The target is a DUF2384 domain-containing protein from a Solirubrobacterales bacterium, and the sequence used here may be just one domain of it. The site combines a strand near its N terminus with a neighbouring, largely nonpolar surface of helices and loops.

Target sequence: MTLTEVGQSETTFAGRLAAAALGSGVGLVDLERLLPVSERTLRRWLDGETNPRPRDRERALEVIVVLEELARVFKPEGAAIWLFAPNPAFDFAKPADLLTEGRYLEVIGAIEAMGEGVFV

The binder is a nanobody (VHH), starting from: QVQLVESGGGPVEAGGSLRLSCAASGRTSKIKNMAWFRQAPGKEREFLSVLILSVNIASIADSVKGRFTMSRDPAKITVYLQMNGLKPEDTAVYYCAARSEFILSLTIRESDFDDWGQGTQVTVSS

This is the structural model for those sequences.
Amino acid sequence: MTLTEVGQSETTFAGRLAAAALGSGVGLVDLERLLPVSERTLRRWLDGETNPRPRDRERALEVIVVLEELARVFKPEGAAIWLFAPNPAFDFAKPADLLTEGRYLEVIGAIEAMGEGVFV
Amino acid sequence: QVQLVESGGGPVEAGGSLRLSCAASGRTSKIKNMAWFRQAPGKEREFLSVLILSVNIASIADSVKGRFTMSRDPAKITVYLQMNGLKPEDTAVYYCAARSEFILSLTIRESDFDDWGQGTQVTVSS
């Protein structure tokens, strides 16, 4: 699956969130599991009806970067599996659980290591 | 509640180009996604492209990447499929579809869409 722009730039928060989700194969259900917001709130962000509050925006941007990095390493079907499966690198915690705990840098570091072929 | 009308199909020589249009009417304010599918004789419908209207981002199937491009009219709910480098195997009926909920999914299926156009025939000759 390949993303393309069809009009005005997707540089908006909503556009970046949608592109990251589509590029990594993550759906609304998965986003709700990664972010401390309801599905209704996510739909309103994607519709452009509301912008996230500063804290929600910061968490969402962290998730967006993770999804963008996963799309570089995994085919879309693999990113969600990796995010929601227990991982030995995290003492068998799920990467998604680390993200909800605010441990974004640990998750990014692991993804980057996989992209460089480093075995840990 | 939503009517979709495809146009722009027809015969074309291999290597040629066509631009399909799909105009939506009715309760169009609720449409979140629009998509293109095609169905060749004796085959199941094949997903080609889906557009998220609120953010103007399309996903295109790998089988037509680089040849087909989805776009839209900024003023109304009309989507286009630009088809370049057409091959005889692109011969099919091309369908437009619409959905009132977002699709952020790995798999895009025919059953994900509620509203369909009647289709427009594209025939690519050698």

Residues are numbered sequentially along each chain, not by an antibody scheme. Every structure and outcome described here is computed, and none rests on a binding measurement.

In the starting model, binder Asn56, Ala58 and Ile60 pair their backbones with target Val6, Thr4 and Thr2. Other parts of the nanobody's CDR2 and CDR3 loops rest against the helical surface, and Lys32 in CDR1 forms a salt bridge with target Asp47. Each variant is made from, and compared with, the best design so far, called the template.

## Variant 1: E101L, S105T, L106F

Together, the CDR3 mutations E101L, S105T and L106F give a large predicted loss. In the template, binder Leu106 lies against target Gly25, Pro76 and Glu77, while binder Glu101 and Ser105 only graze the surface. The variant cannot be placed reliably on the target, so there are no new contacts to interpret, and no single mutation can be blamed.

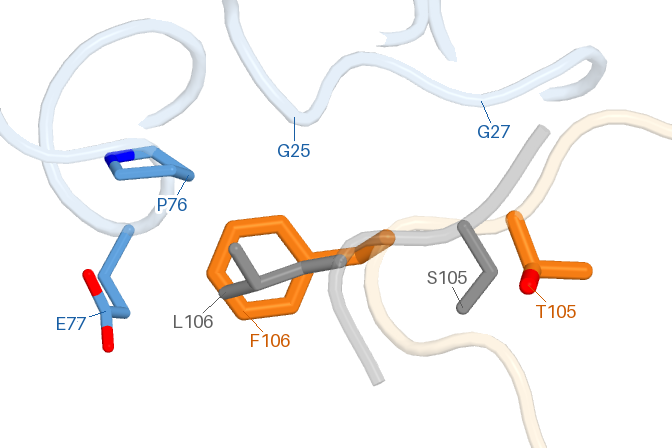
L106F and S105T near target Gly25, Pro76 and Glu77, with old side chains gray, new ones orange and target residues blue. Dashes in these pictures mark polar contacts in a single prediction; some don't hold up in repeat predictions, and the text doesn't count them.

## Variant 2: S54L

With S54L in CDR2, the nanobody is predicted to bind more weakly. Binder Ser54 hydrogen-bonds to the backbone of target Leu46 and rests against Asp47. Leucine is bulkier and has no hydroxyl to make that bond, a plausible explanation, although the variant's placement is uncertain.

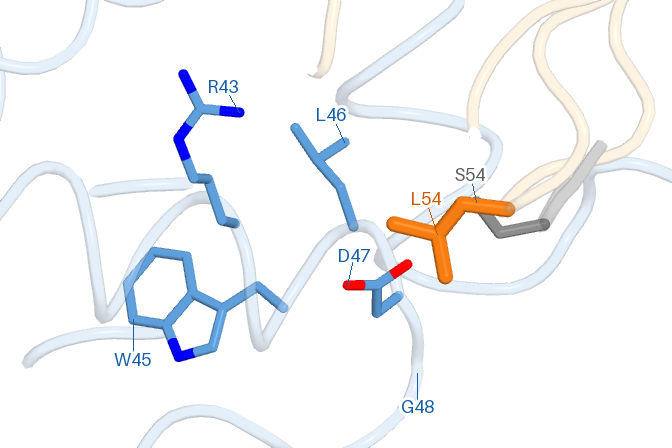
S54L laid onto the template's pose, beside target Trp45, Leu46 and Asp47.

## Variant 3: F102W

F102W in CDR3 comes out behind in the prediction. Binder Phe102 sits against target Arg43, Leu46 and Asp47. The tryptophan variant yields no dependable arrangement, but its double ring may be too large for this spot on the helix.

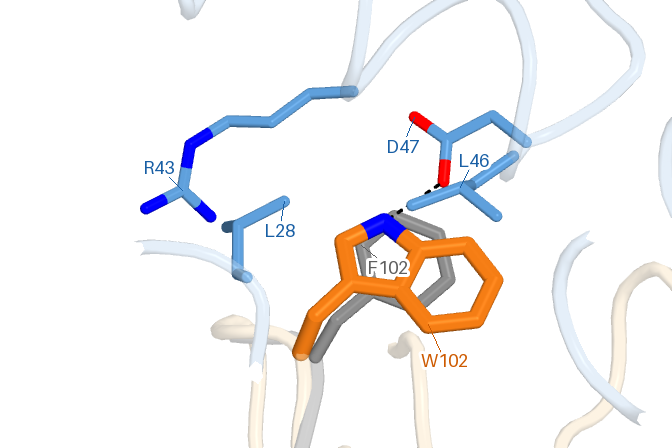
F102W with target Leu28, Arg43, Leu46 and Asp47.

## Variant 4: I108V

I108V in CDR3 brings a predicted gain and becomes the template. Binder Ile108 only brushes target Met1, and valine, one carbon smaller, makes no lasting contact with the target. The contacts do not explain the improvement.

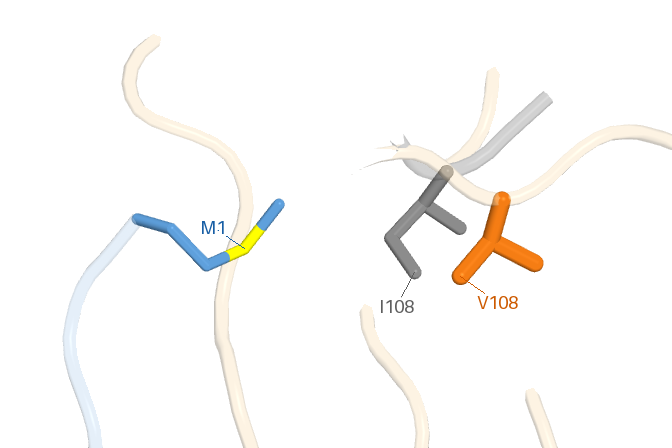
I108V and target Met1.

## Variant 5: F102I

The F102I variant is predicted to bind more tightly, and the mutation joins I108V in the template. Binder Phe102 leans on target Arg43 and Leu46. Isoleucine keeps the Leu46 contact and lies against Asp47, while its backbone hydrogen-bonds to Arg43. Read alongside F102W, this suggests that a more compact nonpolar side chain lets the loop settle better against the helix.

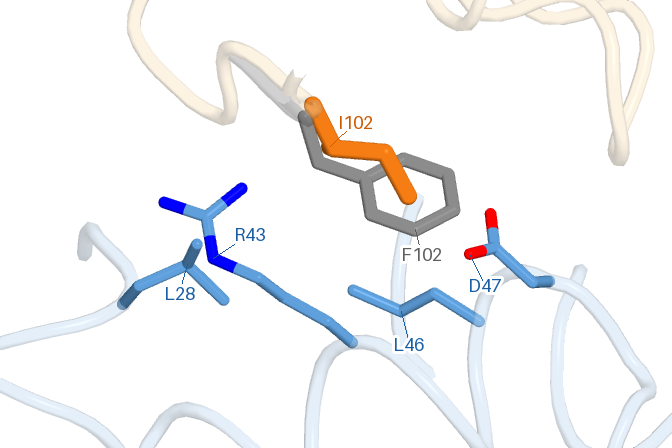
F102I with target Leu28, Arg43, Leu46 and Asp47.

## Variant 6: A58V

A58V in CDR2 leaves predicted binding essentially unchanged and is not kept. Either residue pairs its backbone with target Thr4. Valine adds contact with target Val6, and binder Lys65 gains a hydrogen bond to target Thr2, so extra contacts do not necessarily make a better design.

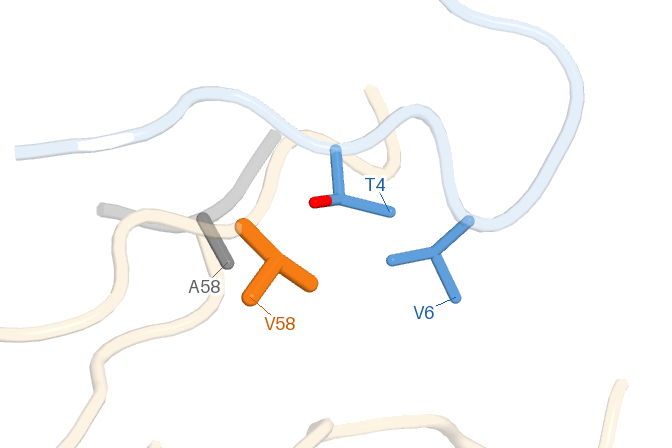
A58V beside target Thr4 and Val6.

## Variant 7: I52V

I52V in CDR2 produces a predicted loss. Both isoleucine and valine make only glancing contact with target Leu22, and binder Lys65 again gains a hydrogen bond to target Thr2. Neither observation accounts for the result; perhaps the isoleucine helps support the loop's shape.

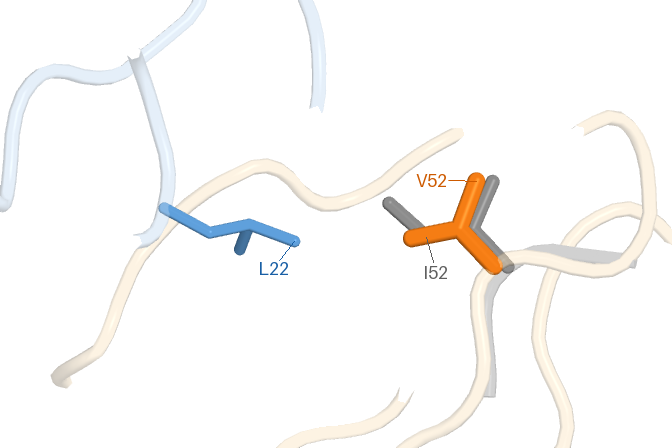
I52V near target Leu22.

## Variant 8: N56Y, S59H, E101D

Combining N56Y and S59H in CDR2 with E101D in CDR3 puts the variant behind in the prediction. Binder Tyr56 retains the backbone bond to target Val6 and adds packing there, while His59 meets target Met1 more fully than serine does. However, the template's Glu101 forms a salt bridge with target Arg43, which the shorter aspartate hardly reaches. That lost charge pair may outweigh the new packing, though the mutations are not tested separately.

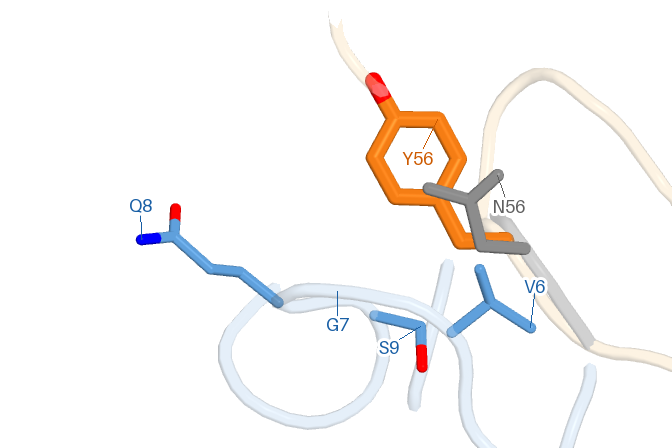
N56Y alongside target Val6, Gly7, Gln8 and Ser9.

## Variant 9: L104Q

With L104Q in CDR3, the nanobody is predicted to bind far more weakly. Binder Leu104 nestles among target Ala18, Ala21, Leu22 and Leu28, and the glutamine variant finds no convincing position on the target. This hydrophobic patch probably suits an amide poorly, since its side chains cannot replace the hydrogen bonds that glutamine gives up on leaving water.

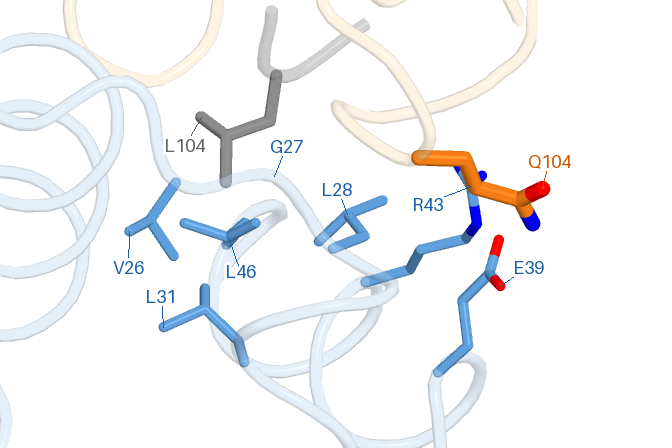
L104Q laid onto the template's pose, with target Val26, Gly27, Leu28 and Leu31.

## Variant 10: S105G

S105G in CDR3 results in a predicted loss. Binder Ser105 skims target Leu22, and glycine makes similarly faint contact with Leu22, Val26 and Gly27. The neighbours shift: binder Leu104 trades target Ala18 for Gly27, and binder Leu106 picks up target Glu77. Glycine's flexible backbone may let the loop slip from a more favorable seat.

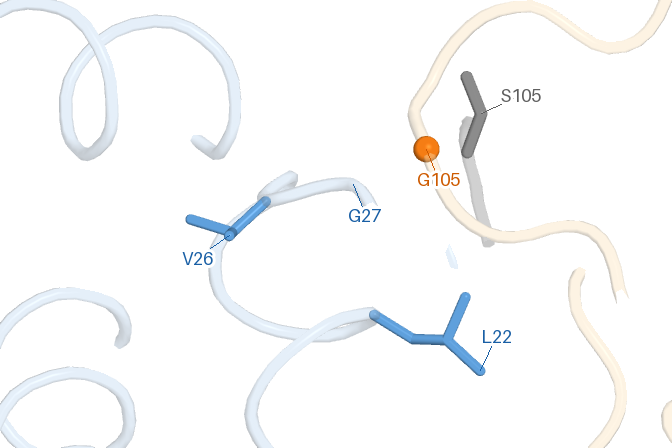
S105G near target Leu22, Val26 and Gly27.

## Variant 11: L53W, I102Y, F113V

The variant carrying L53W, I102Y and F113V comes out far behind in the prediction, with no trustworthy model of the complex. Of the three template residues, only Ile102 steadily engages the target, at Arg43, Leu46 and Asp47. A penalty for tyrosine would fit the earlier aromatic results there, but the mutations at binder positions 53 and 113 could also disturb CDR2 and CDR3.

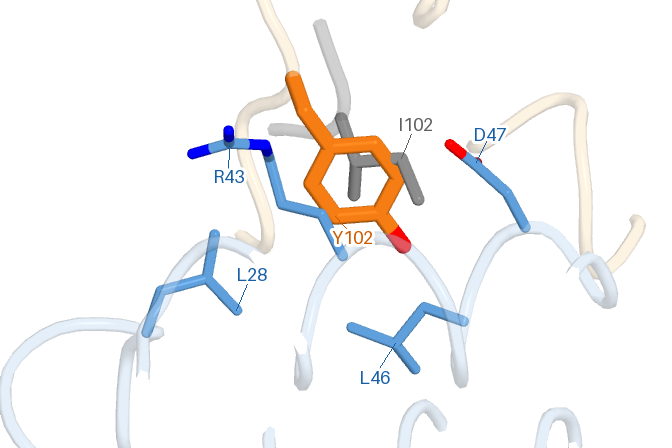
I102Y with target Leu28, Arg43, Leu46 and Asp47.

## Variant 12: I102E

I102E causes a large predicted loss. Target Arg43 might seem a natural partner for glutamate, but binder Ile102 lies against the target's nonpolar Leu46 and acidic Asp47. A negative charge probably suits neither, though the variant's position is too uncertain to confirm this.

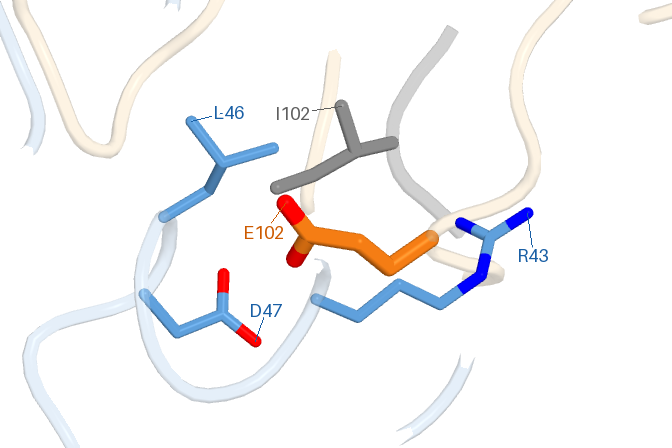
I102E laid onto the template's pose, beside target Arg43, Leu46 and Asp47.

## Variant 13: S54I, I102V, L104Y

With S54I, I102V and L104Y together, predicted binding is much weaker. The binder loses the hydroxyl that bonds to target Leu46, shortens a side chain resting on Leu46 and Asp47, and brings a large ring to the patch around target Leu22. No reliable complex emerges, and any of the three could contribute.

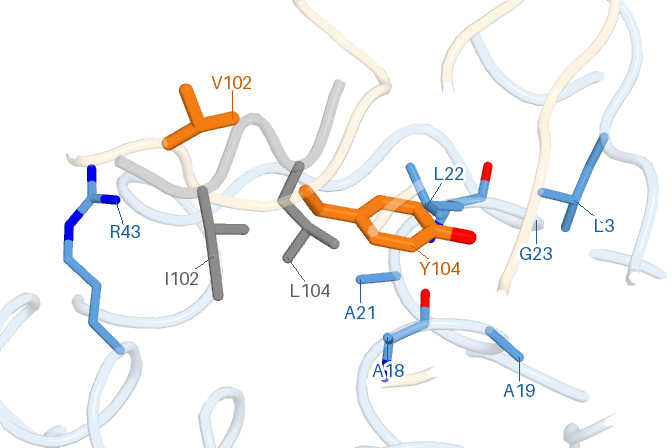
L104Y and I102V laid onto the template's pose, with target Ala18, Ala21, Leu22 and Arg43.

## Variant 14: L104I

L104I falls behind the template in the prediction. Isoleucine keeps leucine's contacts with target Ala18, Ala21 and Leu22, but meets Leu46 in place of Leu28. The two side chains are isomers of similar hydrophobicity, so the patch appears sensitive to where the chain branches.

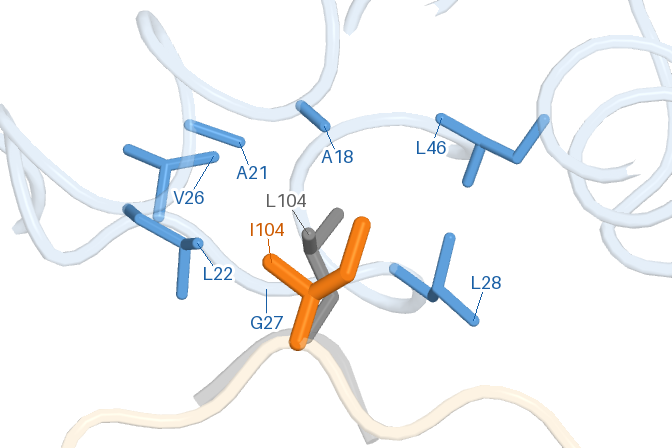
L104I among target Ala18, Ala21, Leu22, Leu28 and Leu46.

## Variant 15: S54T

The S54T variant is predicted to bind more weakly. Threonine preserves both the hydrogen bond to the backbone of target Leu46 and the contact with Asp47, so the contacts offer no explanation. Taken with S54L, the result hints that this position tolerates little extra bulk.

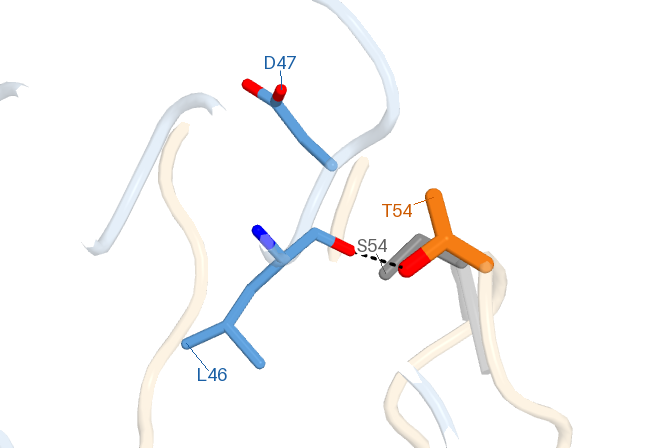
S54T beside target Leu46 and Asp47.

## Variant 16: V55L, N56D, L104F

V55L, N56D and L104F jointly give a large predicted loss. In the template, binder Val55 fits against target Ala14 and Gly15, Asn56 pairs with target Val6, and Leu104 occupies the hydrophobic patch. Larger side chains at 55 and 104 may crowd these surfaces, but the variant has no well-defined placement, and the new charge at 56 could matter too.

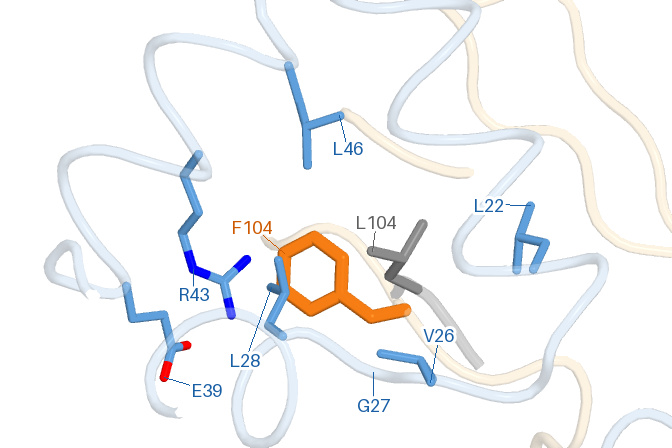
L104F laid onto the template's pose, with target Leu22, Val26, Gly27 and Leu28.

## Variant 17: N33E, I57L, L106I

With N33E, I57L and L106I, the nanobody is predicted to bind far more tightly, and all three enter the template. Position 33 in CDR1 has no persistent target contact before or after. In CDR2, Leu57 keeps target Ala18 and Ala19 but leaves Gly15. In CDR3, Ile106 keeps target Met1 and Leu22 and exchanges Pro76 for Gly25. The reshaped nonpolar side chains may fit better, but the gain belongs to the set, and an indirect effect of N33E remains possible.

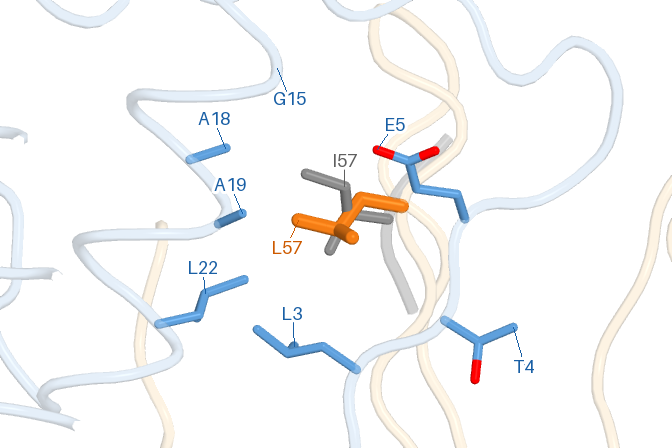
I57L with target Gly15, Ala18, Ala19 and Leu22.

## The resulting design

Variant 17 is the best design overall. It carries N33E, I57L, F102I, L106I and I108V, has a confidently modelled interface, and comes out far ahead of the start in the prediction.

Its sequence is: QVQLVESGGGPVEAGGSLRLSCAASGRTSKIKEMAWFRQAPGKEREFLSVLILSVNLASIADSVKGRFTMSRDPAKITVYLQMNGLKPEDTAVYYCAARSEIILSITVRESDFDDWGQGTQVTVSS

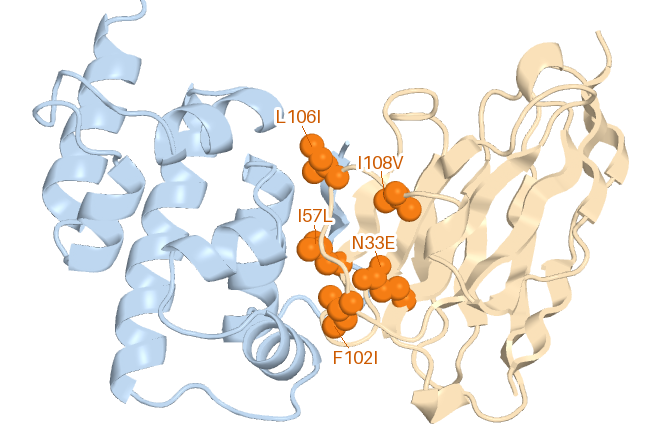
The whole final complex, with the target pale blue, the binder pale orange and side chains that differ from the start as orange spheres.

The predictions favor a binder that pairs with the target's N-terminal strand while fitting modestly sized side chains against the helices. Binder positions 56, 58 and 60 supply the backbone pairing, and the variants with extra packing along that strand bring no predicted gain. Binder Val55, Leu57 and Ile106 cover the adjoining nonpolar surface with aliphatic side chains, although none is tested alone. Salt bridges join binder Lys32 to target Asp47 and binder Glu101 to target Arg43, where glutamate's reach appears useful.

The clearest predicted preferences are at three binder positions. Position 54 favors a small serine that bonds to the backbone of target Leu46. Position 102 favors isoleucine over an aromatic ring or a negative charge. Position 104 favors leucine, set among target Ala18, Ala21, Leu22 and Leu28, over both polar glutamine and its own isomer. The predictions also argue against shortening binder Ile52 or putting glycine at 105, even though both positions make little contact with the target.